# Designing a minibinder for the methyltransferase UbiE

The target is the bacterial ubiquinone/menaquinone biosynthesis C-methyltransferase UbiE, possibly a single domain of it.

Target sequence: MLLPTRLLCVARAACPSGNLPMVHIPLDELEARQHELAPPFVEMELLPTGVEAYYALGWLHARGRRARLSRCIPRAIDRGNPPQVVRYRLWEPNEFLQQVAPLLPPGRGLDLACGAGREAVYLADLGWQVVAVDRLPDALERGRELQARYAPDAPPIQWLEADLETDWCPAGSFDIITCFFFLHRPLVQRVSEWLRPGGHFLMETFTTIHRAQFGRPSSEARVLRPGELPTLLPSTMTIRHYDEGWHTRGHTARLWAQRRNSEPPVEWIEGTR

The starting binder has 76 residues and four helices: NEDKEYRERFIKFLEKLKELFKQGNIKEIKEYMFEQFKKYDPDYAEELKELLKKVSLEELKDLYKVFEKQFKKFIK

Folding the sequences together gives this model.
């Protein structure tokens, strides 16, 4: 079971004992494990275990992260029967995915442009059998590390190196496909072919409004015009939810679509006109 | 922009601390660390003061070496 926390211990030695709801990243590992930290807008609480915590505070602030020393340390009672394995994370999977995925029965998942694997690991922890795809080998290696550390007992994730802007296609069909902060318009048109009937597609990425305000992403090809995302869907997909606005990462479009069940109505097939 | 300001301040802190370690005056080192570290969380100033009373110069030097290795790009 993988639960969120804001509590961080950076001690080089063992951290305080007990079932504390915390993540341990020794100071000398902190730079290499930055992808495991909370989002920049979330304040982390550092255990004041020694001088390491003050160095970490300075470094986190210098990198634009929010952090303070913890005043109270919650304690969990470790008397379960039998013991449950509970792990904690500072990092957050996509917020929209966190709203939708728990509503769905687990099956096969495909995470497109998975990056460091936060969404893939989140889905695996929920019981999904995930294929995670990215073109960057370093991202996939961080994903393997993330899985090993945070969800070692979850269904194994298949980590694939591929360029999604090619004719690549996955093996088999999926019950969910996710695509977060990656935009290749032909890919959106193809996802229906990779979904099982009734399967789900979730996507979020930046709009032209975001780029106008922040100057990034640097390419206009990587942002959606207002109202554009639904128009990219093939007719085999039905919209379950769509909105645009200011969300956790900026101004984004969020889409939840579902592949229509099976074939057209019988009258369509019989419709010889 | 804000990251640049915090980064520059942190680099200056590390450069000054390196200079003080060369001089070897543990009182000056601890006083400088106290004045700088309390700025990150003033509510912990008394706890920080007590922590610094108990830490040895050897421990401070060792921790600085570990930090320097891990965060070389802030110093260069």
């Amino acid at each position: 079971m993988l639960l969120p926390t804001r509590l961080l211990c950076v001690a080089r030695a063992a951290c305080p004992s007990g079932n504390l709801p915390m993540v341990h990243i020794p100071l000398d590992e902190l730079e290499a494990r930055q992808h495991e930290l909370a989002p920049p807008f979330v304040e982390m609480e550092l255990l004041p275990t020694g001088v390491e915590a003050y160095y970490a505070l300075g470094w986190l602030h210098a990198r634009g992260r929010r952090a303070r020393l913890s005043r109270c340390i919650p304690r969990a009672i470790d008397r379960g029967n039998p013991p449950q394995v509970v792990r904690y994370r500072l990092w957050e999977p996509n917020e929209f995915l966190q709203q939708v995925a728990p509503l769905l029965p687990p099956g096969r998942g495909l995470d497109l442009a998975c990056g460091a694997g936060r969404e893939a690991v989140y889905l695996a922890d929920l019981g999904w059998q995930v294929v995670a795809v990215d073109r960057l080998p370093d991202a996939l290696e961080r994903g393997r590390e993330l899985q090993a550390r945070y969800a070692p007992d979850a269904p194994p994730i298949q980590w694939l190196e591929a360029d999604l802007e090619t004719d690549w296609c996955p093996a088999g069909s999926f019950d969910i496909i996710t695509c977060f902060f990656f935009l290749h318009r032909p890919l959106v048109q193809r996802v229906s072919e990779w979904l099982r009937p009734g399967g789900h597609f979730l996507m979020e990425t930046f709009t032209t409004i975001h780029r106008a305000q922040f100057g990034r992403p640097s390419s206009e090809a990587r942002v959606l015009r207002p109202g554009e995302l639904p128009t990219l869907l093939p007719s085999t997909m039905t919209i379950r939810h769509y909105d645009e606005g200011w969300h956790t990462r900026g101004h984004t479009a969020r889409l939840w679509a579902q592949r229509r069940n099976s074939e057209p109505p019988v009258e369509w097939i019989e419709g010889t006109r | 922009n804000e990251d640049k300001e915090y980064r520059e301040r942190f680099i200056k802190f590390l450069e000054k601390l390196k200079e003080l370690f060369k001089q070897g005056n543990i009182k000056e080192i601890k006083e400088y660390m106290f004045e700088q570290f309390k700025k990150y969380d003033p509510d912990y100033a008394e706890e920080l003061k007590e922590l610094l009373k108990k830490v040895s110069l050897e421990e401070l030097k060792d921790l600085y070496k570990v930090f320097e290795k891990q965060f070389k790009k802030f110093i260069k």

The site centres on a helical stretch of the target that includes V51, Y54, Y55, L57, G58, W59, H61, A62 and R63. Around it lie the target's helical L27, D28, L30 and E31, strand residue L69, and loop residues such as R12 and R71. All structures and binding effects here are computed estimates that experiments would have to confirm.

## Round 1: Y6I, R7Q, F13Y

These helix 1 substitutions give a large predicted loss. In the starting binder, Y6 rests against target H61, R7 sits near the like-charged target R63, and F13 meets target Y55. Removing a repulsion might be expected to help, but the variant has no reliable placement, so the individual effects cannot be read.

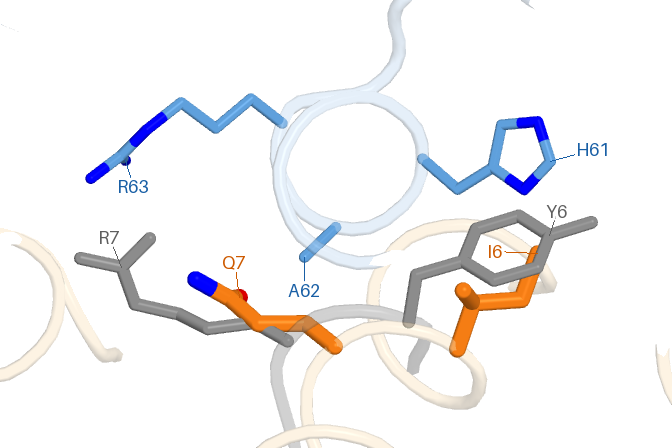
Y6I and R7Q beside target H61, A62 and R63, with old side chains gray, new ones orange and target residues blue. Each close-up shows one of several predicted models, with close polar atoms joined by dashes; a bond that most other predictions lack is treated as absent in the text.

## Round 2: L17W, F37W, F71Y

The combination is predicted to be severely damaging. Binder L17 originally touches target Y55, F37 in helix 2 lies against target V51, Y54 and Y55, and F71 in helix 4 meets target L27 and W59. Each replacement is larger, so crowding is plausible, though the model settles on no clear pose.

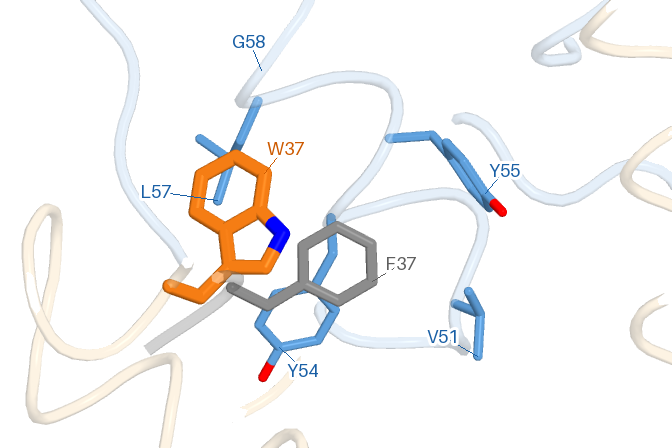
F37W near target V51, Y54 and Y55, with the variant laid onto the earlier pose.

## Round 3: F13L, F37Y, D43F, L48F

A large predicted loss follows. Binder D43 can no longer form its salt bridge to target R71, while the other substitutions reshape the side chains around target Y54 and Y55. With no dependable complex, the cause stays open.

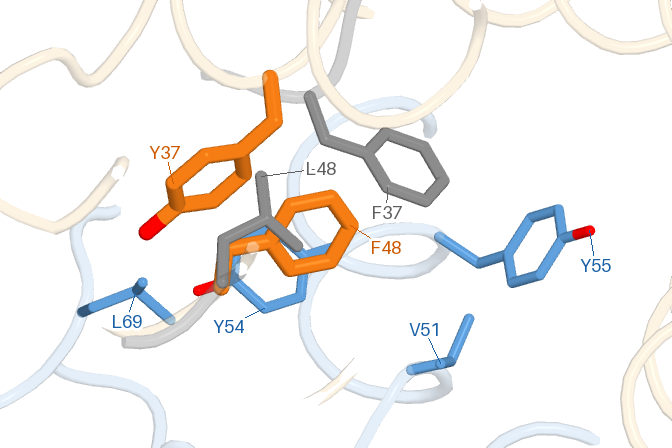
F37Y and L48F near target V51, Y54, Y55 and L69, with the variant superimposed on the earlier pose.

## Round 4: F37L

Alone, F37L is predicted to be strongly deleterious. Leucine keeps the position hydrophobic, yet the binder no longer docks convincingly. The broad, flat phenyl ring probably spans target V51, Y54 and Y55 in a way that a smaller, branched side chain cannot.

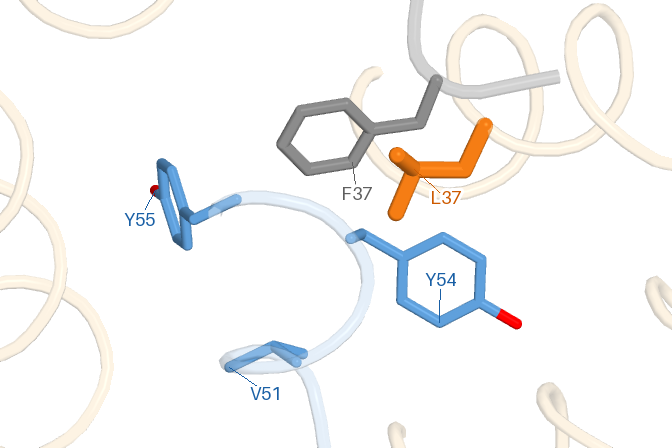
F37L with target V51, Y54 and Y55.

## Round 5: Y6V, F10Y, F37H, D62M

This set is predicted to be highly damaging. It shortens the binder's contact with target H61, adds a hydroxyl to the ring facing target G58, W59 and A62, makes position 37 polar, and removes a salt bridge to target R12. The resulting pose is too uncertain to separate these effects.

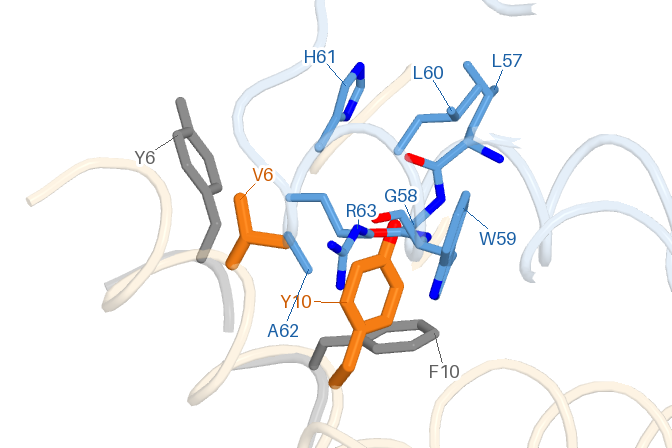
F10Y and Y6V along target L57 to R63, with the variant laid onto the earlier pose.

## Round 6: F37L, Y44N, L48H

The predicted loss is large. In the starting binder, loop residue Y44 contacts target P48, L69 and R71 and hydrogen-bonds to the backbone of target S70 and R71, while L48 touches target Y54. No trustworthy pose emerges. F37L does as much alone, so little is learned about its companions.

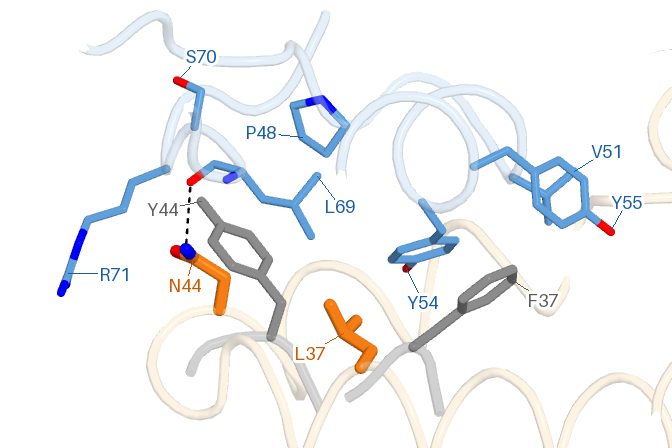
Y44N and F37L among target P48, V51, Y54, Y55 and L69 to R71.

## Round 7: F37Y

This single substitution is predicted to be severely deleterious. Tyrosine keeps the ring that faces target V51, Y54 and Y55 and adds only a hydroxyl, yet the binding mode becomes uncertain. Together with F37L, this suggests a snug, nonpolar site that needs the whole ring and accepts little extra.

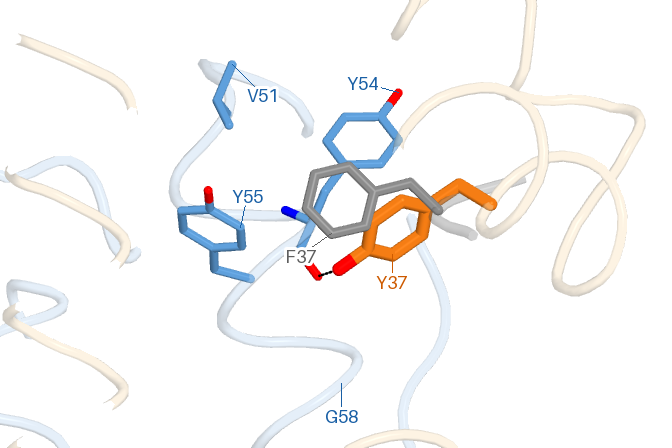
F37Y beside target V51, Y54, Y55 and G58.

## Round 8: Y6V, F67Y, Q70M, F71H

Together these are predicted to be damaging. Binder V6 touches target H61 and A62, and Y67 hydrogen-bonds to the backbone of target Y55 and W59. M70 trades glutamine's hydrogen bond to the target D28 backbone for contact with target L27, L30 and W59.

Binder H71 keeps target W59 but loses L27, and binder V66 loses target R12. Placing polar rings against a largely hydrophobic surface may cost more than the new contacts return. The starting binder remains the best design so far.

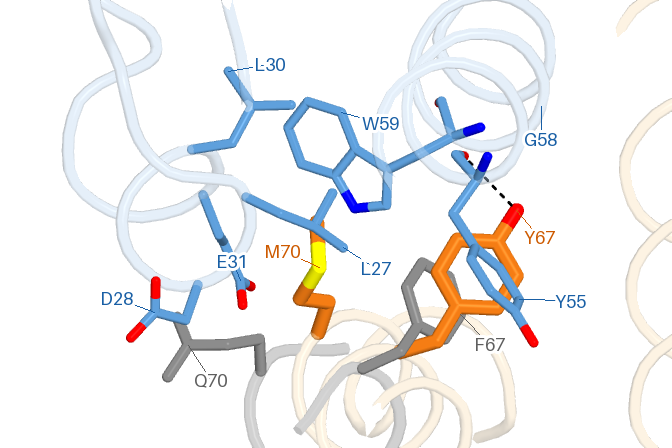
Q70M and F67Y near target L27, L30, Y55 and W59.

## Round 9: D3P, Y44G, Q70M

The result is a large predicted gain. Binder M70 again reaches target L27, L30 and W59, a patch that suits a flexible, nonpolar side chain. P3, near the start of helix 1 where proline is often accommodated, only grazes the target. G44 gives up the tyrosine's contacts and hydrogen bonds.

Elsewhere, binder R7 gains a hydrogen bond to the backbone of target A62 and F71 gains contact with that residue, while F10 loses target W59 and A62 and L17 loses target Y55. M70 is an appealing explanation, but it also appears in round 8 and is not isolated. All three substitutions are carried forward.

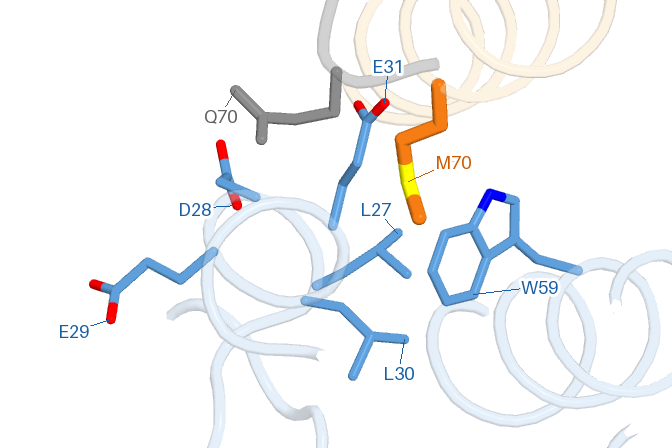
Q70M with target L27 to E31 and W59.

## Round 10: Y6V, Y40F, L51E, V66I

Against the round 9 design, this set is predicted to be advantageous. Binder F40 keeps target L57 and H61 and adds G58, while the larger I66 adds target R12 to L27 and D28. V6 retains target H61 and A62, and E51 stays beside target G50.

Binder M33 gains target V51 and Y55, although D41 loses its salt bridge to target R71. Closer nonpolar fitting may explain the gain, with no single substitution identifiable as its source. This becomes the best design so far.

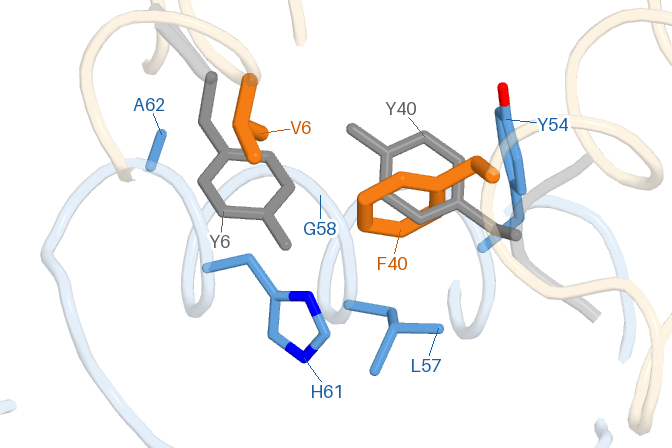
Y40F and Y6V near target Y54, L57, G58, H61 and A62.

## Round 11: E2Y, F37L, F67Y

These substitutions are predicted to be strongly deleterious. Before the change, binder E2 has no stable target contact, F37 meets target Y54 and L69, and F67 meets target Y55 and W59. The variant cannot be placed with confidence, consistent with the ring at 37 still being needed in this background.

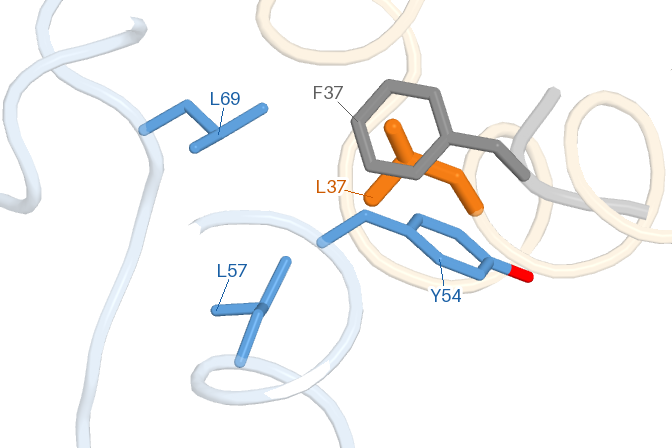
F37L beside target Y54, L57 and L69.

## Round 12: M33E, D41E, I66N, F74A

The combination is predicted to be neutral. Binder E33 loses target V51 but hydrogen-bonds to target Y55, and the longer E41 reaches target Y54 as well as L57. N66 only brushes target R12 and D28, while A74 touches target W59 and R63 in place of A62 and R63. Gains and losses may cancel, and the round 10 design is kept.

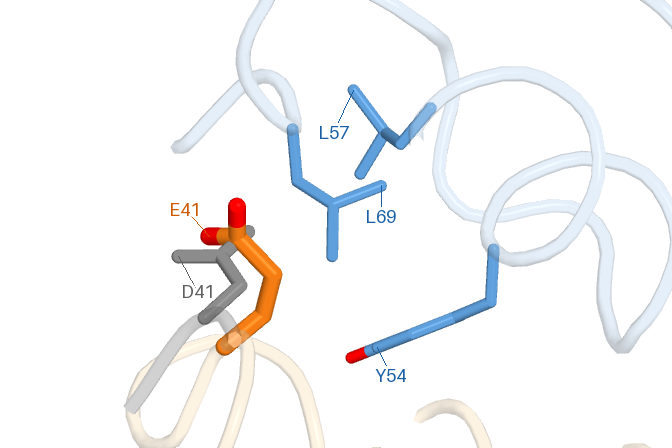
D41E with target Y54, L57 and L69.

## Round 13: F40M

By itself, F40M is predicted to be beneficial. At this helix 2 position, methionine gives up target G58 and H61, keeps L57 and reaches Y54. Binder F37 regains target V51, and D41 shifts from target L57 to Y54 and L69, though M33 loses target Y55. A flexible chain may let its neighbours settle better than a rigid ring does. M40 joins the best design so far.

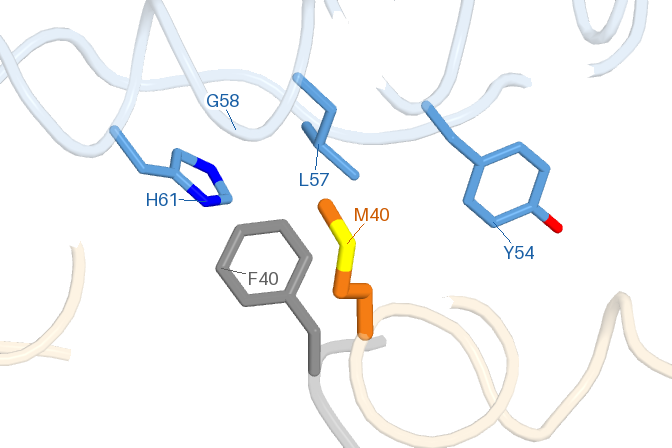
F40M among target Y54, L57, G58 and H61.

## Round 14: F10M, F37I, L60D, K73R

The outcome is a large predicted loss. The binder gives up the rings facing target G58 and the V51, Y54 and Y55 patch, gains a charge near target V51, and alters its salt-bridge partner for target E31. No credible pose results. F37I is a natural suspect, though it is not tested alone.

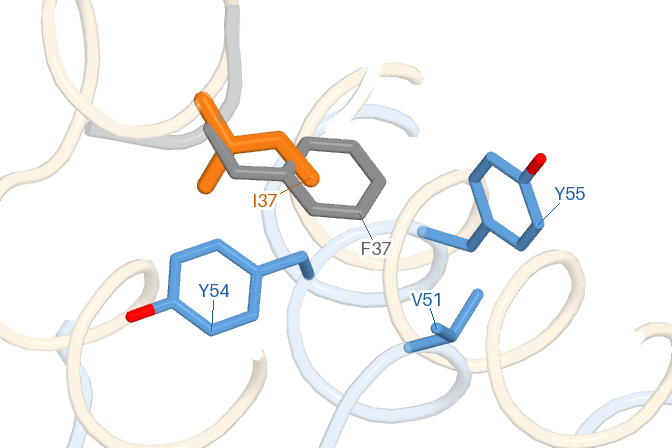
F37I near target V51, Y54 and Y55, with the variant overlaid on the earlier pose.

## Round 15: F37N, D41S, D62G, F74G

This group is predicted to be very damaging. The binder shifts: N37 hydrogen-bonds to the backbone of target Y54 and still touches Y55, but loses V51. S41 exchanges the salt bridge to target R71 for a hydrogen bond to target H61. G62 remains marginal to the interface, and G74 loses target A62 and R63.

Binder helix 1 also loses contacts with target H61, A62 and G64. The new polar bonds apparently cannot replace the lost packing, and the glycines may loosen helix 4.

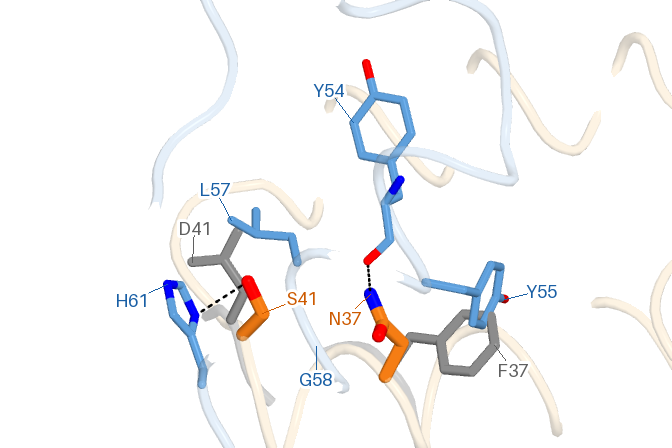
F37N and D41S near target Y54, Y55, L57 and H61, with the old binder laid onto the new pose.

## Round 16: F34L, M40F, A45K

These changes bring a predicted loss. Binder positions 34 and 45 have no persistent target contact before or after, while F40 keeps target L57 but loses Y54. This agrees with round 13, although the other substitutions could affect the binder's fold. None is kept.

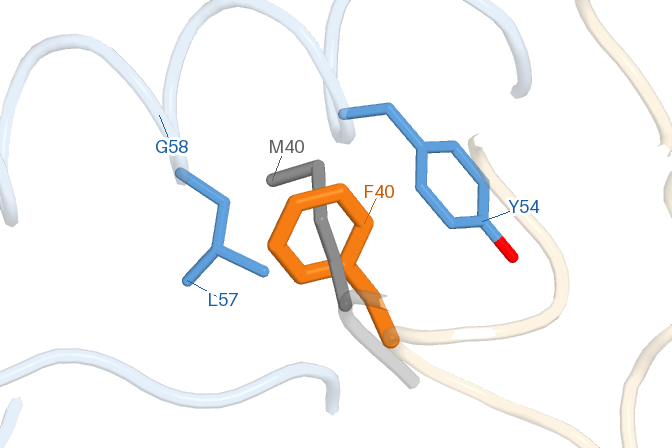
M40F with target Y54, L57 and G58.

## The resulting design

The best design overall comes from round 13 and carries D3P, Y6V, Y40M, Y44G, L51E, V66I and Q70M. Its modelled interface is confident, with a large predicted gain over the start.

Final sequence: NEPKEVRERFIKFLEKLKELFKQGNIKEIKEYMFEQFKKMDPDGAEELKEELKKVSLEELKDLYKIFEKMFKKFIK

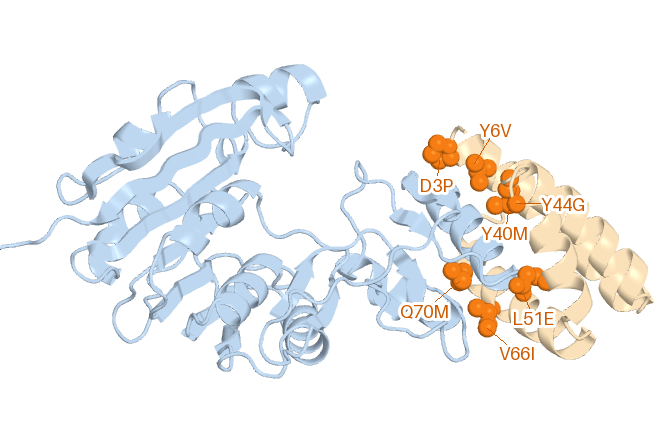
The whole final complex, with the target pale blue, the binder pale orange and side chains that differ from the start as orange spheres.

## What this target wants

The predictions favor a mostly nonpolar face against the target's central helix. The clearest requirement is phenylalanine at binder 37, against target V51, Y54 and Y55. Leucine and tyrosine are each strongly deleterious there alone, and every combination replacing it fares badly. At binder 40, flexible methionine is favored over phenylalanine beside target Y54 and L57.

With less direct evidence, the predictions favor binder M70 against target L27, L30 and W59, and phenylalanines at 10, 13, 67 and 71 around target Y55, G58, W59 and A62. At the rim, binder R7 hydrogen-bonds to the target A62 backbone, D41 and E47 pair with target R71, and K73 pairs with target E31. Binder positions 33, 41, 66 and 74 tolerate change, at least together, and the favored design does without large rings at 6 and 44.

The models argue against resizing the ring at 37 or making the central aromatic contacts more polar, even where a new hydrogen bond forms.